Design review of a minibinder against the putative homing endonuclease P-TflXVII

A tyrosine, offering both an aromatic ring and a hydroxyl group, sits on a helix in the middle of this site on P-TflXVII, a putative homing endonuclease from Tequintavirus. The binder designed against it was 77 residues long. All structures and binding effects described here came from prediction, and none was measured in a laboratory.

Target sequence: MSLYKAYILANRDLTKIPKRTKIGISVNPHNRIQTLNLDNIVYRGFDDLYVYGIYETHNPRDLEAAAHIYFKKYRCNLKGFEGCTEFFDIHPLLAERFLLNTGAKKIYDPNTNLEEEV

Starting binder: QVILSEEQIKALRALVRAMINGDPSPPLFPEEMSKEVSKVILKAIRKFAKKIEKGKFDPEEIEKEFNEFVKKYQVEQ

The predicted pose of the binder on its target:
């Protein structure tokens, strides 16, 4: 079992165009998001991201790779920070459907769960 | 060797067809997957998404390649 979890970040304001939905994997997604938000300050305009969901998966690296190629034509053209090629102009629900439909299980949802300590 | 169920193959085929048609909403798989089944499903997605993303593909050839791909994961009759 891998310690990596999949996660989706989304804009808090989903009416923005383009959307900036991130699909990634991390051992600690909450800690990874703190690091990413620090980088966003450096290149501006990305201070509204939040965790849309965290997911368990048997194959985190394969899942991430598959998601990224599946959504590649929607990739945002961002530059200058770590993970900038992993944002997509899609509604986060579509990213979530991809993860769930390919075998991941949602273990964190900010809208229905209080934050859980692991 | 990993064996995919008929339901899993049907769902995977629908997903490949969604990619062909440019529909980003993948269909649901019918049940939880083992690690081994999940790996095969993700491998297939990567393979066909790369071919389709390149932008010059023949939908009928993709279907043919899909049928050949899944043969490795079916019980021979």
């Amino acid at each position: 079992m891998s310690l990596y979890k999949a996660y989706i970040l989304a804009n808090r304001d989903l009416t923005k165009i383009p959307k900036r939905t991130k699909i990634g994997i991390s051992v600690n997604p909450h800690n990874r998001i703190q690091t990413l938000n620090l980088d966003n300050i450096v290149y501006r305009g990305f201070d509204d991201l939040y965790v849309y969901g965290i997911y368990e998966t048997h194959n985190p690296r394969d899942l991430e790779a598959a998601a990224h190629i599946y959504f590649k034509k929607y990739r945002c053209n961002l530059k200058g920070f770590e993970g900038c090629t992993e944002f997509f102009d899609i509604h986060p629900l579509l990213a979530e459907r991809f993860l769930l439909n390919t075998g991941a299980k949602k273990i964190y949802d900010p809208n229905t769960n209080l934050e859980e300590e692991v | 060797q990993v064996i995919l169920s008929e339901e899993q193959i049907k769902a995977l085929r629908a997903l490949v067809r969604a990619m062909i048609n440019g529909d980003p909403s993948p269909p649901l798989f019918p049940e939880e997957m083992s690690k081994e089944v999940s790996k095969v499903i993700l491998k297939a997605i990567r393979k066909f998404a790369k071919k389709i993303e390149k932008g010059k593909f023949d939908p009928e050839e993709i279907e043919k390649e899909f049928n050949e791909f899944v043969k490795k994961y079916q019980v021979e009759q």

That tyrosine is the target's Tyr70. In the starting model, the binder's first helix approached it, a long loop ran past the target's Tyr74 and Asn101, and the second helix lay along the target from His58 to Lys72. Each round applied one or two swaps to the baseline, meaning the best design so far. Below, residues numbered up to 53 are the binder's, and those from 57 upward are the target's.

Round 1. R46M and E53Q removed two charges from the second helix. Arg46 had formed a salt bridge with the target's Asp62 and rested on Ala65 and Ala66, while Glu53 had paired with Lys72 and touched Ile69. The variant scored about level with the baseline and was not kept. Met46 still covered the alanines and Gln53 still met Ile69. Both salt bridges were gone, suggesting that they contributed little or that nonpolar contact made up for them.

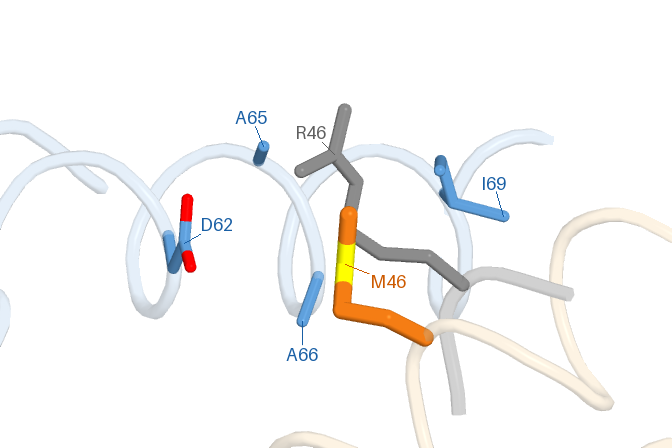
R46M is shown with Asp62, Ala65, Ala66 and Ile69, with the old side chain gray, the new one orange and the target's residues blue. Dashes in these pictures mark polar contacts in a single prediction; only those that persist from model to model count as bonds in the text.

Round 2. M19F changed a first-helix residue lying against the target's Tyr70, and F29S changed a loop residue lying against Asn101. The modelled interface deteriorated. Phe19 still met Tyr70, while Ser29 held Asn101 by a backbone hydrogen bond. Either the stiffer side chain at 19 or the loss of the ring at 29 could have been responsible.

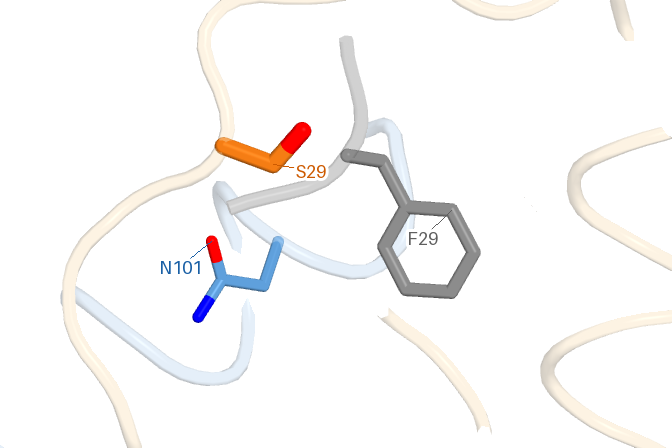
F29S is shown beside the target's Asn101.

Round 3. K35Y replaced a lysine at the start of the second helix that had leaned on the target's His58 and hydrogen-bonded to Asn59 through its backbone. The design came out far behind in the prediction. Tyr35 touched both residues, but the hydrogen bond disappeared. The bulky ring may have kept the end of the helix from seating closely.

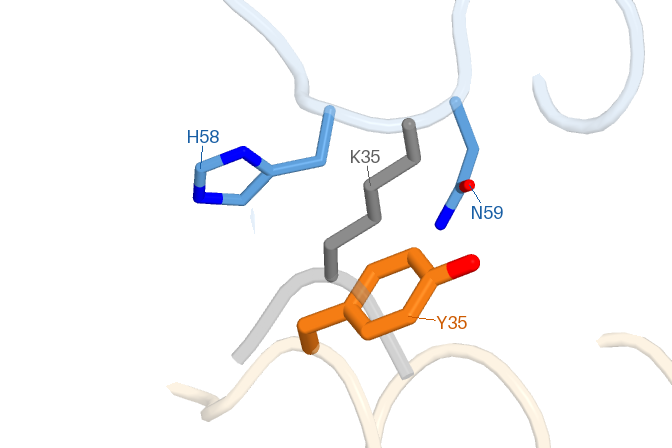
K35Y is shown with the target's His58 and Asn59.

Round 4. L15R and L28S replaced two leucines: Leu15, in the first helix, had grazed the target's Tyr70, and Leu28, in the loop, had rested on Asn101. By the model, this variant was much less likely to bind. Arg15 lay against Tyr70, and Ser28 hydrogen-bonded to Arg97. A charge beside the target's aromatic residues may have been costly, though the loss of Leu28 could also have mattered.

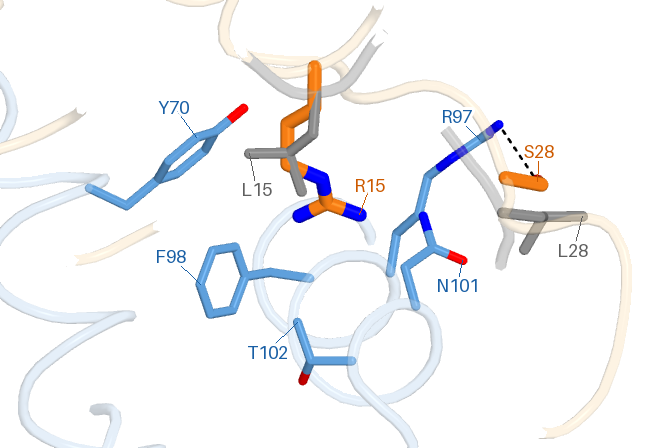
L15R and L28S are shown with the target's Tyr70, Arg97, Phe98, Asn101 and Thr102.

Round 5. L15R was paired with K39A, in the second helix. Leu15 had been at the edge of the target's Tyr70, and Lys39 only loosely near Asn59 and Asp62. The result scored far below the baseline. Arg15 again met Tyr70, while Ala39 retained only a faint contact with Asn59. Two large losses sharing L15R cast suspicion on it, but removing a positive charge near Asp62 could have hurt too.

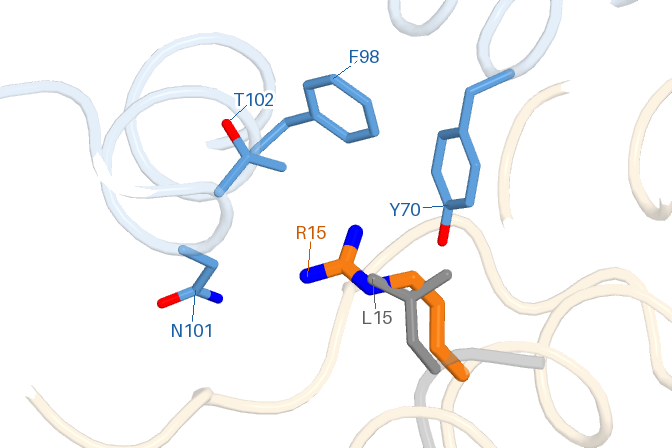
L15R is shown with the target's Tyr70, Phe98, Asn101 and Thr102.

Round 6. P27E altered a loop proline whose backbone had bonded to the target's Asn101, and I45Q altered a second-helix isoleucine that had sat against Phe98. The modelled interface deteriorated severely. The binder could not be placed reliably, so no new contacts could be read. A looser loop and a polar amide beside Phe98 were both plausible causes.

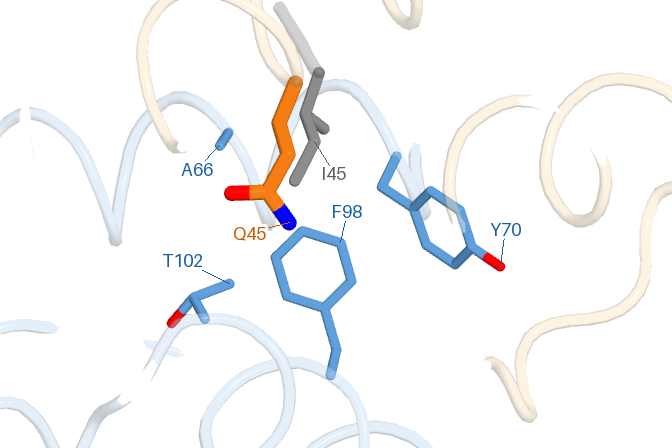
I45Q is shown with the target's Ala66, Tyr70, Phe98 and Thr102.

Round 7. K39R exchanged one positive side chain for another where Lys39 had just brushed the target's Asn59 and Asp62. It came out ahead in the prediction and became the baseline. Arg39 was in equally light contact with them. Elsewhere, the backbone of Gly22 gained a hydrogen bond to Tyr74 and Leu28 reached Arg97, but both changes had also appeared in discarded variants. The contacts did not explain the gain.

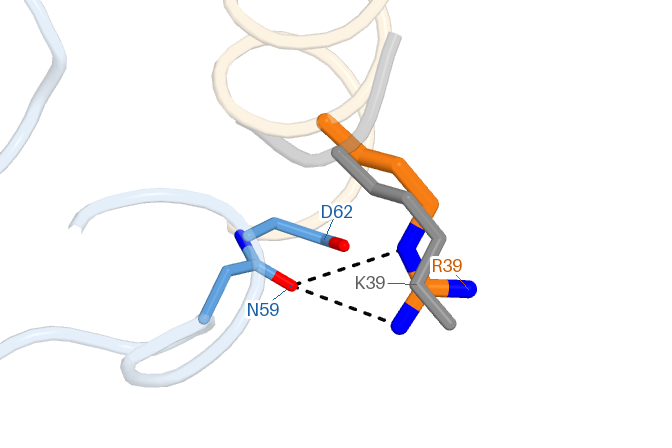
K39R is shown with the target's Asn59 and Asp62.

Round 8. L42F enlarged a second-helix leucine nestled among the target's Asn59, Asp62, Leu63, Ala66 and Thr102. The model rated binding far less likely. Phe42 reached the same residues, but the binder's Ser38 lost its hydrogen bond to Asn59, and Phe29 lost its backbone bond to Asn101. The hollow was probably too tight for a ring, which would have pushed neighbouring parts of the binder away.

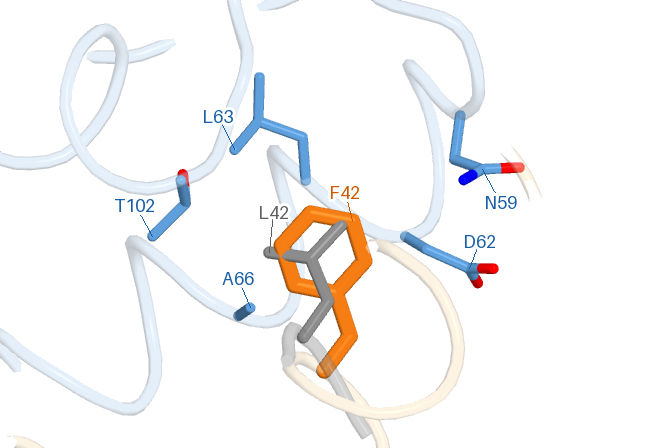
L42F is shown with the target's Asn59, Asp62, Leu63, Ala66 and Thr102.

Round 9. S25D changed a loop serine that had skimmed the target's Leu94, and R46I changed the arginine that had paired with Asp62 and covered Ala65 and Ala66. The modelled interface improved, and both swaps entered the baseline. Asp25 settled against Leu94 and formed a salt bridge with Arg97. Ile46 covered the alanines, a natural match for a nonpolar side chain, while the binder's Lys43 took up a pairing with Asp62. Neither swap was tested alone, so the credit could not be divided.

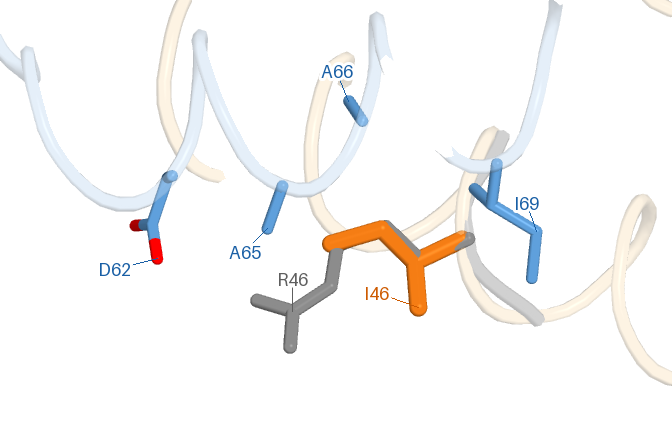
R46I is shown with the target's Asp62, Ala65, Ala66 and Ile69.

Round 10. F29W put a larger ring on the loop residue whose backbone had bonded to the target's Asn101. This design fell far behind in the prediction. Trp29 touched Asn101 without that bond, and the binder's Pro24 lost its hold on Tyr70 and Phe71. Accommodating the tryptophan seemed to have shifted the loop well beyond the swap itself.

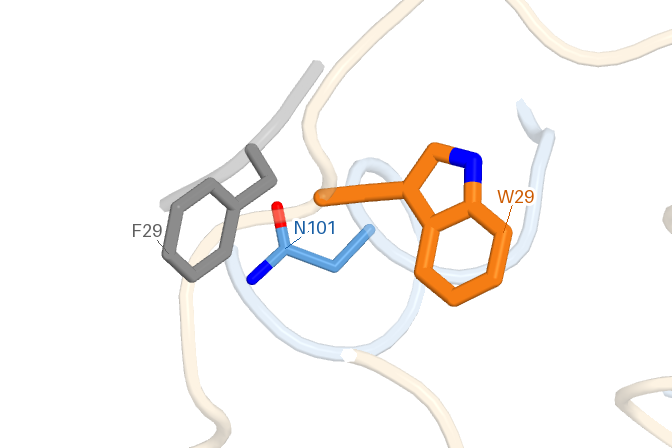
F29W is shown beside the target's Asn101.

Round 11. K43R replaced the second-helix lysine that had formed a salt bridge with the target's Asp62. The predicted likelihood of binding was essentially unchanged, and Lys43 stayed. Arg43 kept the bridge and lay more closely against Asp62, so either positive side chain appeared to serve.

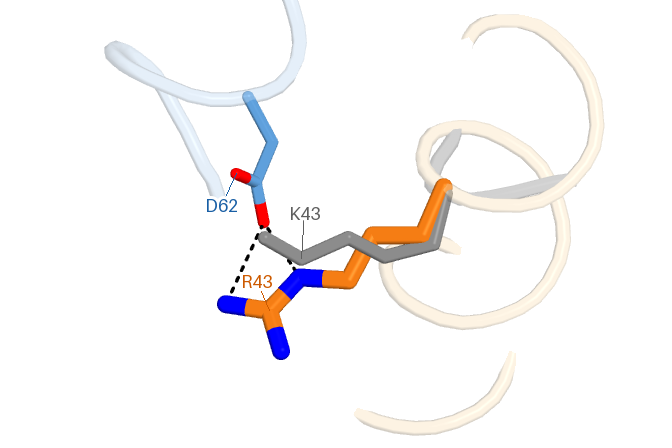
K43R is shown beside the target's Asp62.

Round 12. R39N shortened and neutralised Arg39, which in this baseline had also formed a salt bridge with the target's Asp62. The variant scored far below the baseline. Asn39 hardly reached Asn59 or Asp62, and in the loop Pro24 came away from Tyr70 and Phe71. Together with the lysine, alanine and arginine results, this suggested a preference for a long, positive side chain here.

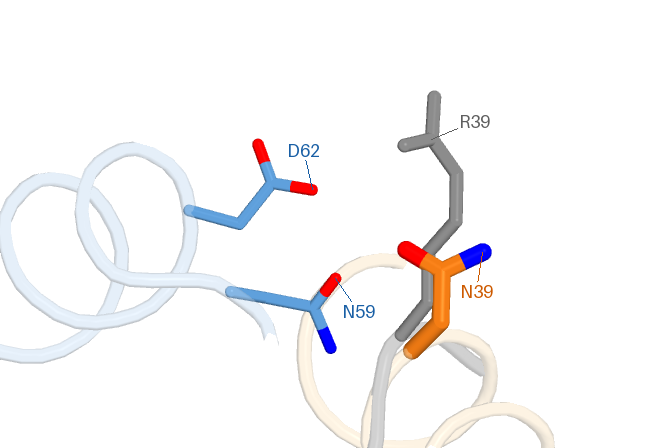
R39N is shown with the target's Asn59 and Asp62.

Round 13. P26V changed a loop proline in marginal contact with the target's Tyr70, Arg97 and Asn101. K35P changed the lysine that had leaned on His58 and bonded to Asn59 through its backbone. The pair made binding more likely, by the model, and both were carried forward. Val26 remained peripheral, and Pro35, unlike the earlier tyrosine, preserved the backbone bond as well as the His58 contact. Proline often suits the first turn of a helix and may have steadied it, though its effect was not separated from the valine's.

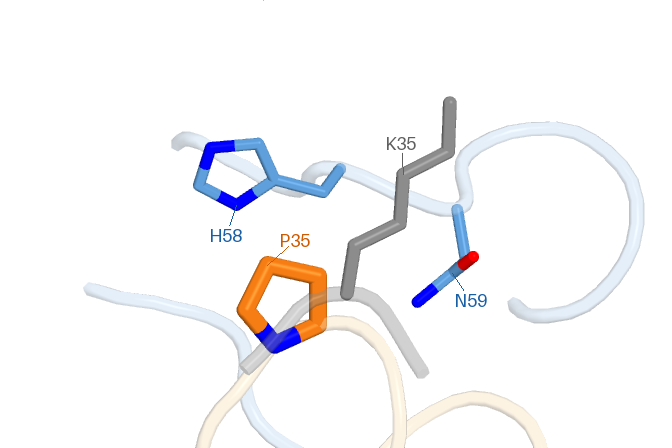
K35P is shown with the target's His58 and Asn59.

Round 14. G22A added a methyl group to a loop glycine whose backbone had hydrogen-bonded to the target's Tyr74. The prediction put it about even with the baseline, which kept Gly22. Ala22 made the same bond, as would be expected of an interaction that needs no side chain.

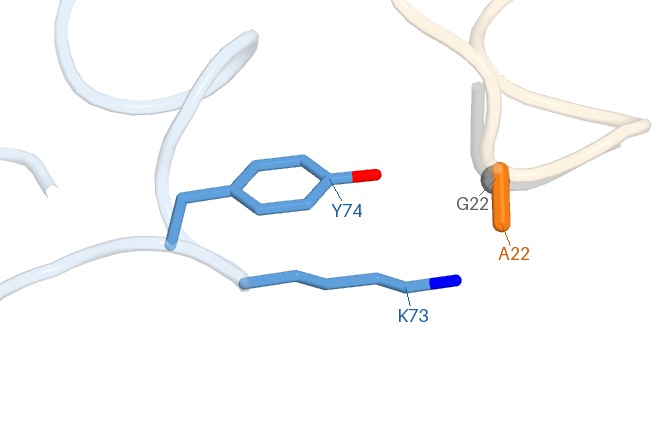
G22A is shown with the target's Lys73 and Tyr74.

Round 15. L42M and I45V altered two nonpolar residues of the second helix. Leu42 had filled the hollow between the target's Leu63, Ala66 and Thr102, and Ile45 had rested on Phe98. The modelled interface deteriorated. Met42 no longer reached Thr102, while Val45 touched both Tyr70 and Phe98. The Ser38 bond to Asn59 and the Lys43 bridge to Asp62 were lost, suggesting that one or both new shapes had reseated the helix.

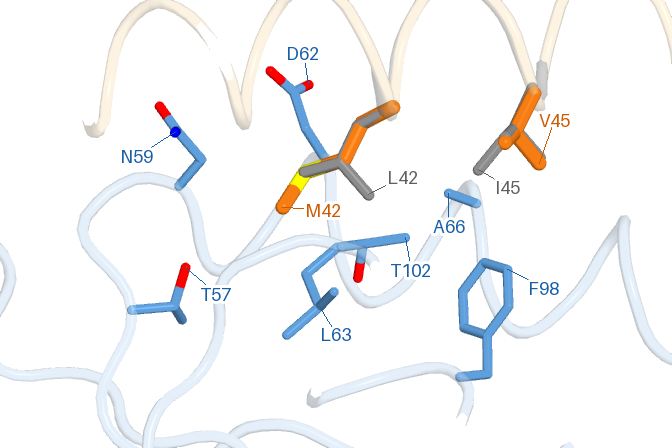
L42M and I45V are shown with the target's Thr57, Asn59, Asp62, Leu63, Ala66, Phe98 and Thr102.

Round 16. V26E introduced a negative charge where the loop's Val26 had lightly touched the target's Tyr70, Arg97 and Asn101. It scored below the baseline. Glu26 met Phe98 and hydrogen-bonded to Asn101, but the binder's Ala18 and Pro24 lost contact with Tyr70, and Gly22 lost its bond to Tyr74. The new interactions apparently came at the expense of the loop's fit.

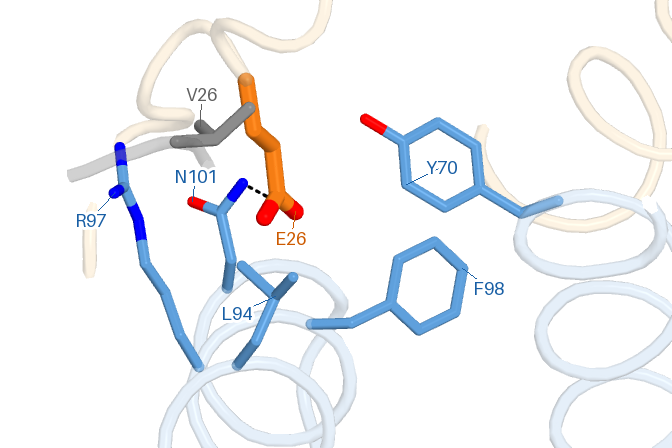
V26E is shown with the target's Tyr70, Leu94, Arg97, Phe98 and Asn101.

Round 17. L15M replaced the first-helix leucine, which by now lay against both Tyr70 and Phe98 of the target. The design came out behind in the prediction. Met15 kept only Tyr70, and Ala18 and Pro24 slipped off that residue as Asp25 and Val26 moved onto it. Leucine's branched shape probably fitted between the two rings better than an unbranched chain.

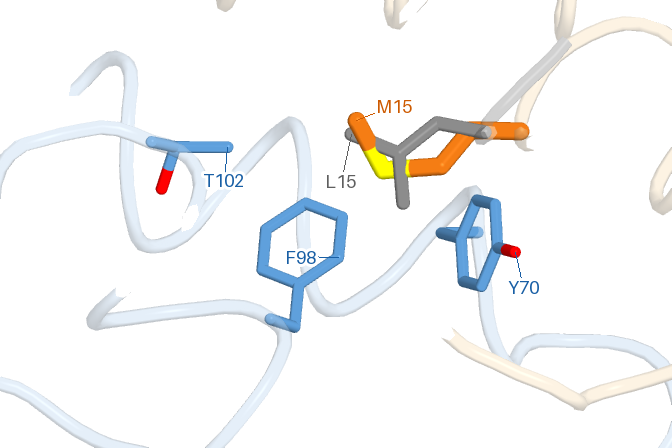
L15M is shown with the target's Tyr70, Phe98 and Thr102.

Round 18. L15Y and A18M enlarged two first-helix residues, Leu15 against the target's Tyr70 and Phe98, and Ala18 against Tyr70. By the model, the variant was less likely to bind. Tyr15 reached both rings, but Met18 only grazed Tyr70, and Pro24 lost its contacts with Tyr70 and Phe71. The combined bulk may have crowded this corner.

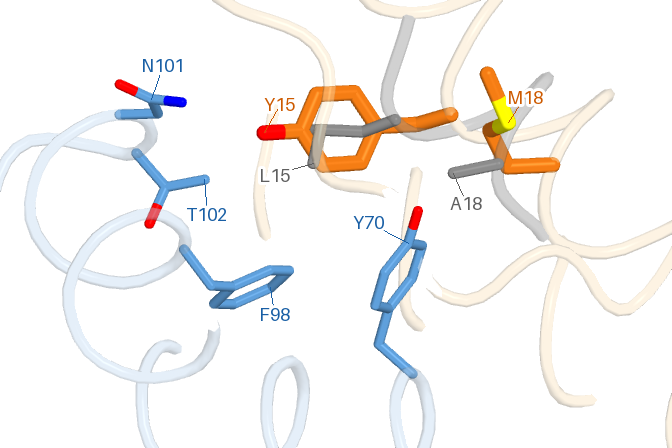
L15Y and A18M are shown with the target's Tyr70, Phe98, Asn101 and Thr102.

Round 19. A49V enlarged a second-helix alanine that had sat against the target's Ile69. The modelled interface deteriorated sharply. Val49 touched Tyr70 as well as Ile69, but Ala18 left Tyr70, Pro24 left Phe71, and the Gly22 backbone bond moved from Tyr74 to Lys73. Even this small addition seemed to act as a wedge.

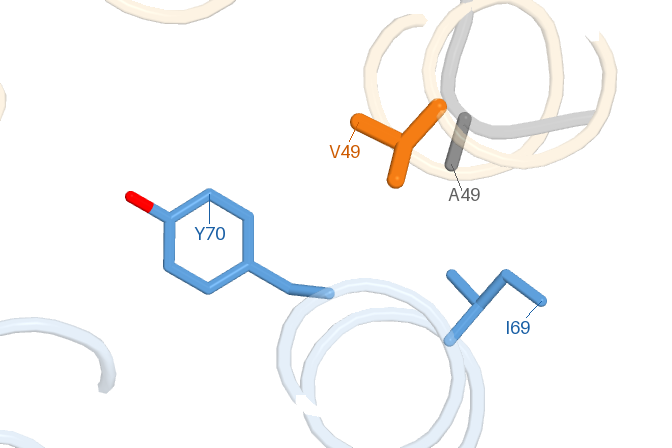
A49V is shown with the target's Ile69 and Tyr70.

The best design was the one from round 13, carrying S25D, P26V, K35P, K39R and R46I. It came out far ahead of the start in the prediction, and its interface was modelled with confidence.

Final binder: QVILSEEQIKALRALVRAMINGDPDVPLFPEEMSPEVSRVILKAIIKFAKKIEKGKFDPEEIEKEFNEFVKKYQVEQ

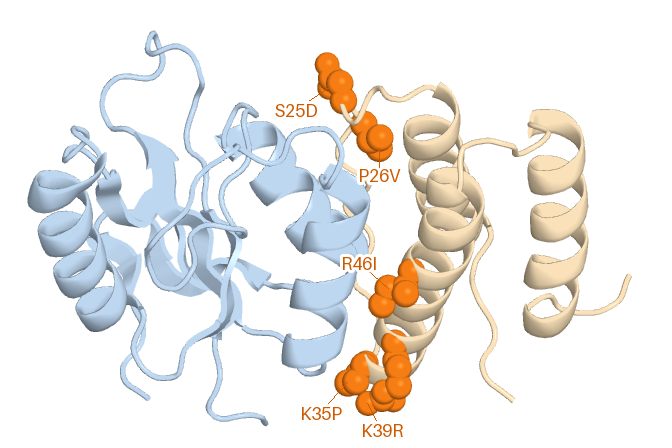
The whole final complex is shown with the target pale blue, the binder pale orange and the side chains that differ from the start as orange spheres.

On this target, the predictions favored a close nonpolar fit around Tyr70, Phe98 and Ile69, supplied by the binder's Leu15, Ala18, Met19, Pro24, Ile45 and Ala49. They favored leucine at 42, in the hollow by the target's Leu63, Ala66 and Thr102. At the polar end they favored arginine at 39 and either lysine or arginine at 43, near Asn59 and Asp62. Asp25 opposite Arg97, Ile46 over the target's alanines, Val26 in the loop and Pro35 by His58 were also favored, although each was introduced only as half of a pair.

The better models also held the binder's backbone close to the target, with hydrogen bonds from positions 22, 24, 29 and 35 to Tyr74, Tyr70, Asn101 and Asn59, respectively. The predictions argued against extra bulk at 29, 35, 42 and 49, a short neutral residue at 39, and glutamate at 26. Less certainly, they argued against charged or polar side chains at 15 and 45. They favored preserving the fit around Tyr70 over adding a local contact that disturbed it.